The starting design is a minibinder of three helices, set against mini-ribonuclease 3 from Bacillota.

Target sequence: MNPAQANVTALAFLGDAVYELYIRSMVYGGLSNGGKADLMHKKAIKYVRAESQARAIKQMMNGFLTEEELGLVKRARNHKTPNRSRSAGAVEYRLATAFEALVGFLHASGDDERVRAIMSKAVEIIKEE

Starting binder: QDEEFEEFAKNFLKDREEKFKEKHGLKDSEKPIFDRISASLRPYIKDFFDAIVAGDKAALEKAQKDLAAEMVKADMKLMDEVAAYRAQ

Predicted starting complex, target first:
Amino acid sequence: MNPAQANVTALAFLGDAVYELYIRSMVYGGLSNGGKADLMHKKAIKYVRAESQARAIKQMMNGFLTEEELGLVKRARNHKTPNRSRSAGAVEYRLATAFEALVGFLHASGDDERVRAIMSKAVEIIKEE
Amino acid sequence: QDEEFEEFAKNFLKDREEKFKEKHGLKDSEKPIFDRISASLRPYIKDFFDAIVAGDKAALEKAQKDLAAEMVKADMKLMDEVAAYRAQ
């Protein structure tokens, strides 16, 4: 399937899964060092919540993204999908969805180096805040 | 070992349920549908957990790709079955 032809919703489903597993692999590495799964779970929440994803992608839009990536993020941010979230952060949810769509797009395109760079940059941004 | 996996899997599946509830809603009557479909992920979650514990980069990359694909399939099936249930 050509990732450029996939709709935003499908890309966001894929990116959500890809990013979550990246974060869990990073955080749960502590299990081999005697860490507890419950504590690792709590650490992972920080990185996967919509607020954190939105903050990360917003910062990356300022010079980290290629023109193609930026175009995708802007299209995904403006995509009209029913939002079942009760938060006042509807813009925040759309930005988080755009981040997931970007991750999904790069993963489906087979650009493993770039998708890891995007996810690693997101972690860097979230960790420092 | 087995206790660590069980806690890992429990937290994984609980997070999926909470995320699904937030995005799409999930009534108590629909939870058995969610549980049955999500149970299919368990062997993939196990491979992912084992790769993390082993520190095996190649196994982890494979397990991540496999589990991500299965999560998307499960999500699509879940959306279809819940919609069908609600239409009755």

The binder's Phe12, Phe48, Leu67 and Met71 gather around target Leu21, while its Phe8 and Ile52 meet target Tyr28. Along the first helix, Asp15 pairs with target Arg24, and Lys19 and Lys23 with target Asp16. Nothing here has been assayed: the structures and all effects on binding are computed. Each mutant carries swaps in the template, the best binder up to that point.

## Mutant 1

Consider Gly25 to Tyr, Leu60 to His and Met71 to His. Together they are predicted to hurt binding badly. Tyr25 reaches target Phe13 and His60 hydrogen-bonds to target Ser25, but His71 keeps only target Ala17, letting go of Leu21. A polar ring may be a poor substitute for flexible, oily methionine here. The starting design remains the template.

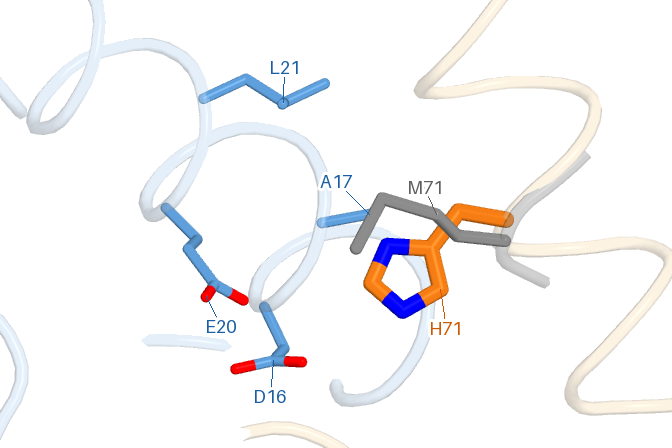
Met71 to His near target Ala17 and Leu21, with the old side chain gray, the new one orange and target residues blue. The close-ups each come from a single predicted structure, whose polar contacts are dashed; the text goes by what most predictions agree on, which may be fewer bonds.

## Mutant 2

Compared with the template, the binder carrying Glu7 to Lys and Lys27 to Arg shows little change in predicted affinity. Lys7 removes a like-charge pairing with target Asp38, but only grazes that residue and Ala37, where glutamate rested. Loop position 27 has no lasting partner either way. Neither swap is kept.

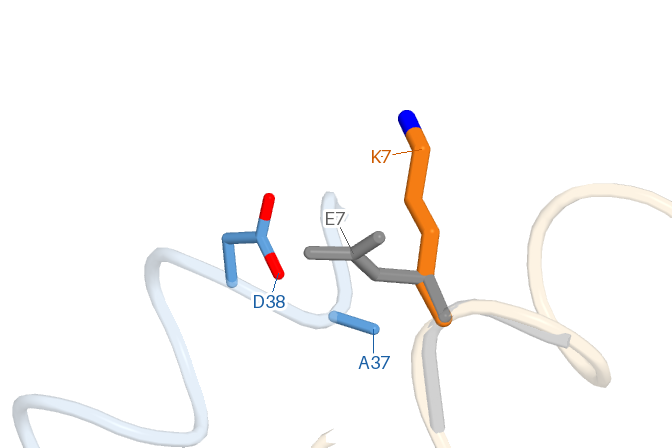
Glu7 to Lys beside target Ala37 and Asp38.

## Mutant 3

Against the template, Asn11 to Trp, Asp15 to Gln and Glu61 to Tyr likely lose on computed binding. Trp11 spreads beyond target His41 onto Arg24, Val27, Ala37 and Met40. However, neutral Gln15 trades the salt bridge to target Arg24 for a hydrogen bond and loses His41, while Tyr61 merely leans on target Arg116. The added surface may not repay the lost charge pairing.

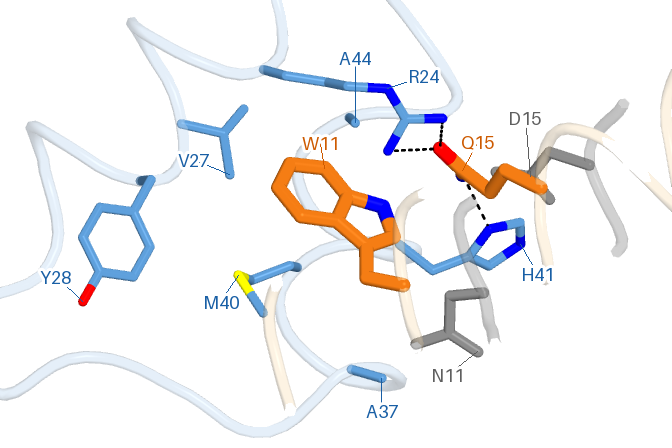
Asn11 to Trp and Asp15 to Gln near target Arg24, Met40 and His41.

## Mutant 4

After Phe8 to Tyr and Glu22 to Asn, the binder is expected to lose affinity relative to the template. Tyr8 meets target Tyr28 as phenylalanine did, and Asn22, previously without a partner, just brushes target Ser85. Binder Asn11 slips off target His41, but the contacts offer no clear cause.

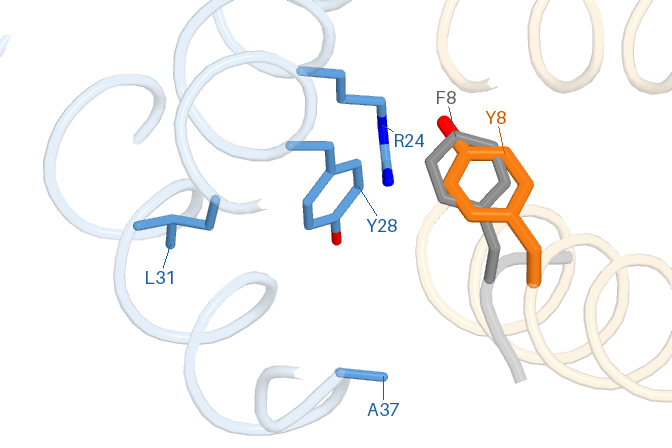
Phe8 to Tyr beside target Tyr28.

## Mutant 5

Should His24 to Val, Gln64 to Val and Met71 to Arg be adopted, the model has the target held far more weakly. Val24 loses a faint touch on target Phe13. Val64 lies against target Leu21 but cannot make glutamine's hydrogen bonds to that backbone and to Ser25. Arg71 forms salt bridges with target Asp16 and Glu20 yet abandons Leu21, as His71 did, suggesting that charge pairs are poor compensation for this nonpolar contact.

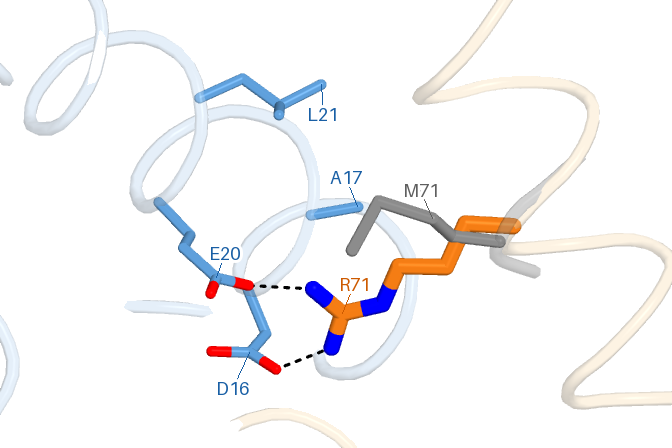
Met71 to Arg among target Asp16, Ala17, Glu20 and Leu21.

## Mutant 6

Checked in silico, Phe8 to Trp, Glu22 to Tyr and Val72 to Trp look like a wash. Trp8 stays on target Tyr28, and Tyr22 finds target Ala50 and Tyr93. Trp72 keeps valine's contact with target Leu14, adding Phe13 and a hydrogen bond to the Ala10 backbone. These sites seem to have room for large rings, but the extra contact brings no predicted gain, and the template stands.

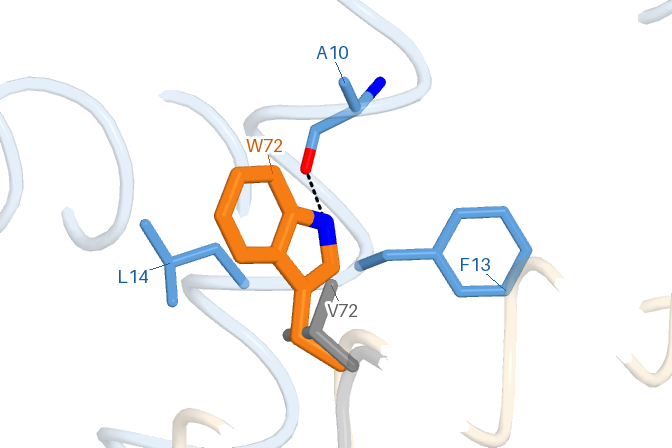
Val72 to Trp against target Ala10, Phe13 and Leu14.

## Mutant 7

Take Phe12 to Tyr and His24 to Asp. The pair is predicted to hurt binding. Tyr12 retains target Leu21 and Arg24, while position 24 exchanges a glancing contact with target Phe13 for one with Asn83. Burying a hydroxyl beside leucine could be costly, as could placing an acid near a phenyl ring; this mutant cannot separate the two.

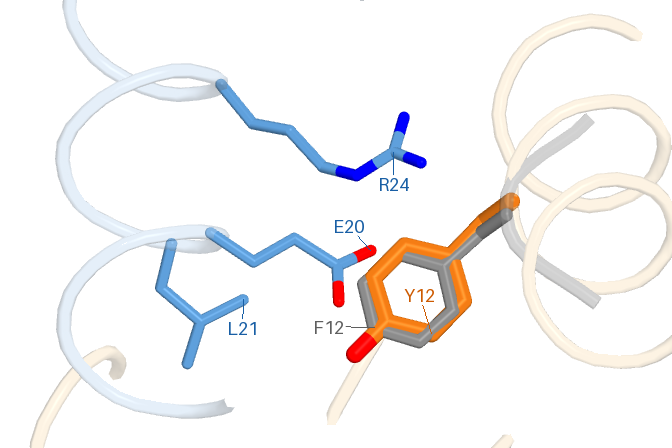
Phe12 to Tyr beside target Leu21 and Arg24.

## Mutant 8

Compared with the template, the binder carrying Lys65 to Tyr and Met71 to Leu shows a loss of predicted affinity. Tyr65 gives up a salt bridge with target Asp112 to rest on His107. Leu71 preserves both target Ala17 and Leu21, which may be why the loss is milder than in the mutants with His71 or Arg71. Either the missing bridge or leucine's branched shape could account for it.

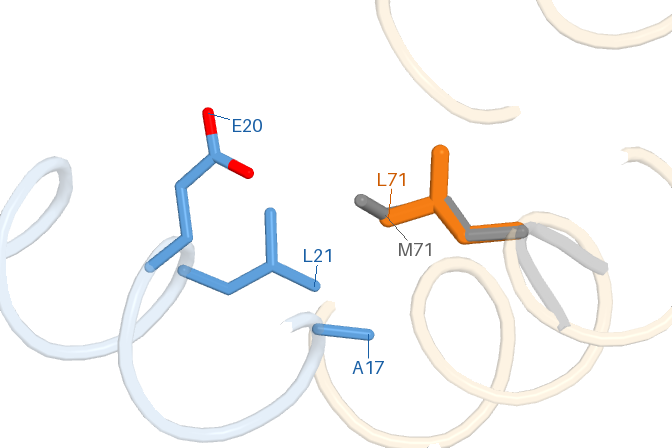
Met71 to Leu against target Ala17 and Leu21.

## Mutant 9

Against the template, Phe48 to Gln and Phe49 to Tyr likely lose heavily on modelled binding. Phe48, on the second helix, covers target Leu21, Arg24 and Ser25; polar Gln48 hardly reaches the first two. Binder Leu60 also leaves target Ser25. Position 49 has no persistent partner before or after, so the missing ring at 48 is the likelier cause.

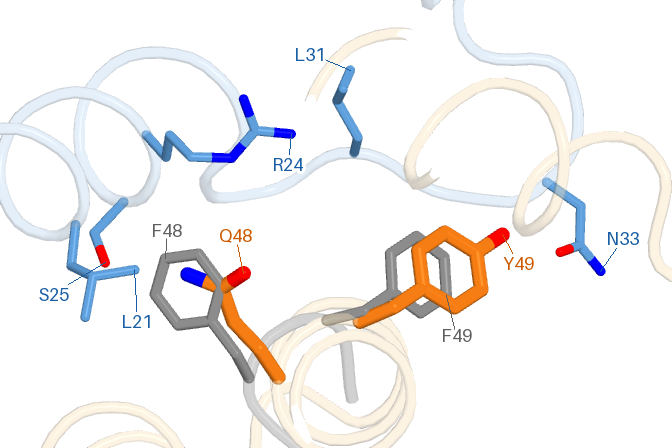
Phe48 to Gln and Phe49 to Tyr near target Leu21, Arg24, Ser25 and Leu31.

## Mutant 10

After Phe48 to Val and Ala68 to Arg, the binder is expected to fall far below the template in affinity. Valine is nonpolar but short, and loses all of phenylalanine's contacts. Arg68 lies across target Ala17, Val18 and Leu21, which alanine only skimmed, and extends to His107. It may crowd the helices apart, although the shared loss with Gln48 points to a need for bulk at 48.

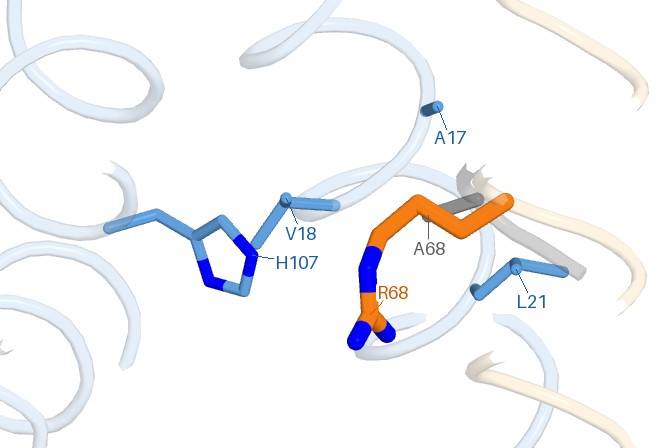
Ala68 to Arg across target Ala17, Val18, Leu21 and His107.

## Mutant 11

Should Phe8 to Trp and Phe12 to Tyr be adopted, the target is predicted to be held much more weakly. Trp8 still meets target Tyr28, and Tyr12 still meets target Leu21 and Arg24, so the contacts explain little. Trp8 was tolerated in mutant 6, whereas both Tyr12 mutants fare poorly. Suspicion falls on the hydroxyl, perhaps aggravated by a larger ring one helical turn away.

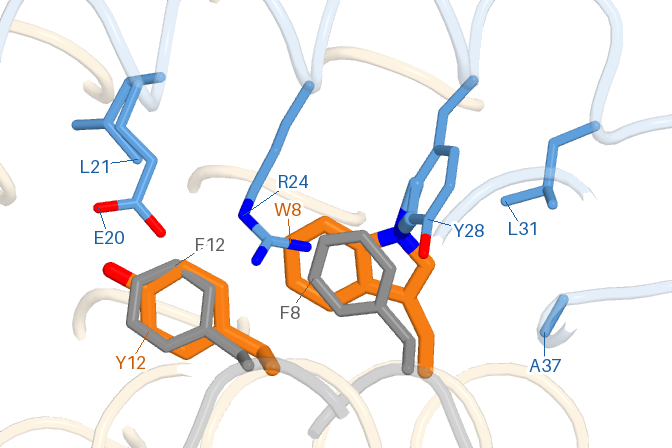
Phe8 to Trp and Phe12 to Tyr near target Leu21, Arg24 and Tyr28.

## Mutant 12

Checked in silico, Asn11 to Leu and Lys19 to Tyr look like a downgrade. Leu11 adds target Ala37 and Asp38 to the His41 contact. Tyr19 still touches target Asp16 but forfeits lysine's salt bridges to it and to Glu20. This acidic patch plausibly prefers a positive charge to a ring.

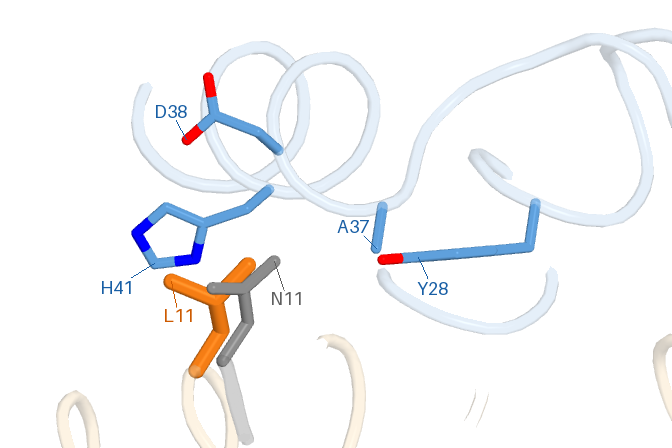
Asn11 to Leu near target Ala37, Asp38 and His41.

## Mutant 13

Consider Lys23 to Arg and Leu67 to Met. They are predicted to hurt binding. Arg23 keeps the salt bridge to target Asp16, adds one to Glu100 and rests on Tyr93. Met67 touches target Leu21 as leucine did, and binder Lys19 loosens its fit against target Asp16. The contacts leave the loss unexplained, though methionine may fill its site less snugly.

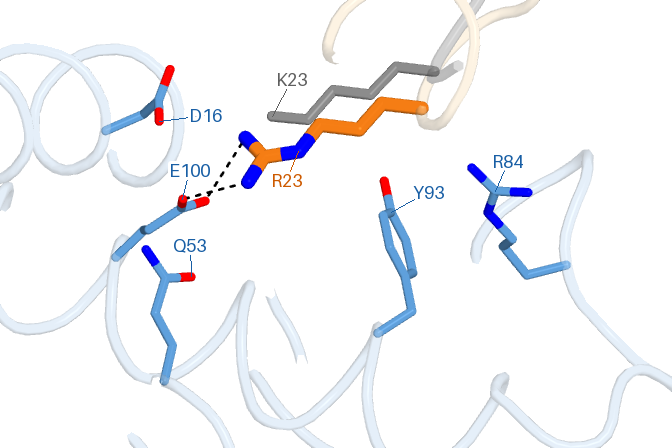
Lys23 to Arg among target Asp16, Tyr93 and Glu100.

## Mutant 14

Compared with the template, the binder carrying Asn11 to Asp, Lys23 to Arg and Asp75 to Ser shows a gain in predicted affinity. This time Arg23 leaves target Asp16, pairing with Glu100, lying against Tyr93 and hydrogen-bonding to Gln53 and Thr97, work suited to its broad guanidinium group. Asp11 stays on target His41, and Ser75 stays on target Phe13 while removing a charge from beside that ring.

Since Arg23 also appears in mutant 13, it cannot take the credit alone. Binder Glu61 loses its bridge to target Arg116 here, as in most weaker mutants, so that pair seems dispensable. This mutant becomes the template.

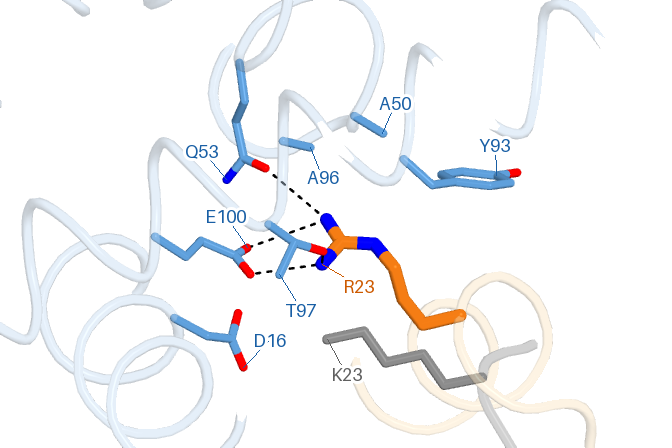
Lys23 to Arg among target Gln53, Tyr93, Thr97 and Glu100.

## Mutant 15

Against the new template, His24 to Met and Ala68 to Thr likely win on computed binding. Met24 settles onto target Phe13 and Thr68 onto target Ala17, each firming up a marginal contact. Binder Arg23 also gains target Ala50 and a hydrogen bond to the Val48 backbone. Modest additions seem to fill gaps along this nonpolar stretch, though neither is tested alone. Both pass into the template.

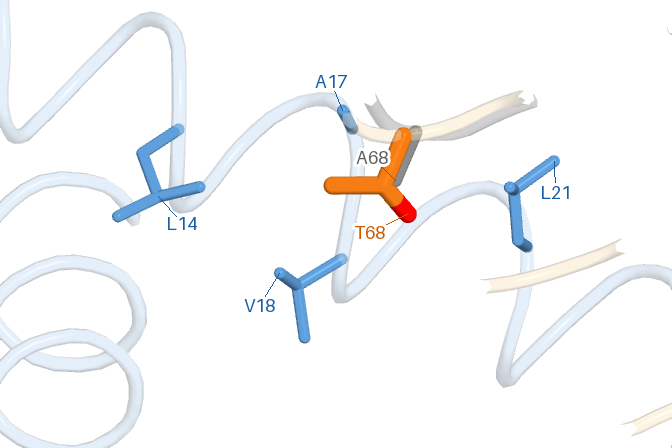
Ala68 to Thr near target Ala17, Val18 and Leu21.

## Mutant 16

After Met24 to Arg and Met76 to Phe, the binder is expected to roughly match the template in affinity. Binder Arg24 keeps methionine's contact with target Phe13, perhaps through its long aliphatic stem. Phe76 likewise retains target Phe13 and adds Ala10. Neither swap is kept.

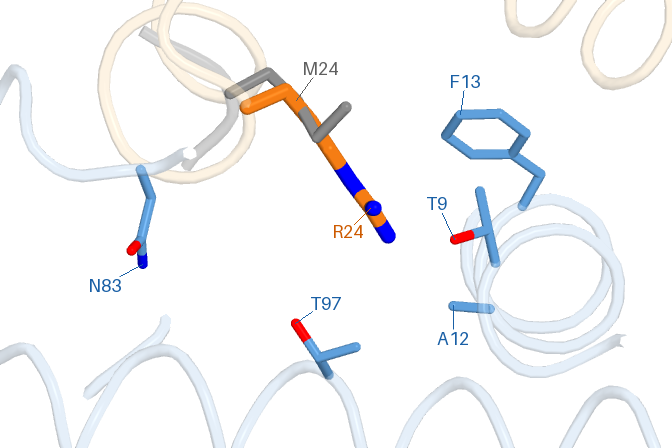
Met24 to Arg near target Phe13.

## What the target asks of a binder

The best design overall is mutant 15, which adds Asp11, Arg23, Met24, Thr68 and Ser75 to the start and has a confidently predicted interface.

Final binder: QDEEFEEFAKDFLKDREEKFKERMGLKDSEKPIFDRISASLRPYIKDFFDAIVAGDKAALEKAQKDLTAEMVKASMKLMDEVAAYRAQ

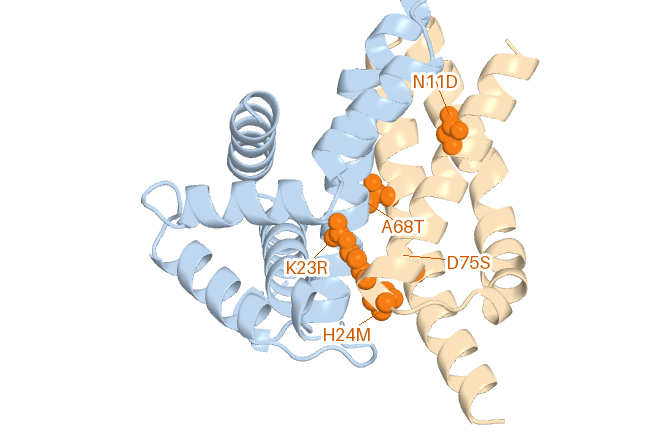
The final complex, with the target pale blue, the binder pale orange and side chains that differ from the start as orange spheres.

The predictions favor a nonpolar core around target Ala17 and Leu21: phenylalanine at binder positions 12 and 48, leucine at 67, methionine at 71 and a compact threonine at 68. Binder Phe8 and Ile52 cover target Tyr28. Around target Phe13, they favor a long side chain at 24 and a small neutral one at 75, with methionines at 76 and 79 completing the patch.

Along the first helix, they favor complementary charge: Asp15 for target Arg24, Asp11 beside target His41, Lys19 for target Asp16 and Glu100, and Arg23 reaching target Glu100, Gln53 and Tyr93.

Because swaps come in groups, single preferences remain inferences. The pattern argues against shrinking position 48, adding a hydroxyl at 12, making 71 polar, or neutralizing 15 and 19. Extra contacts elsewhere do not rescue predicted binding in mutants that weaken these anchors.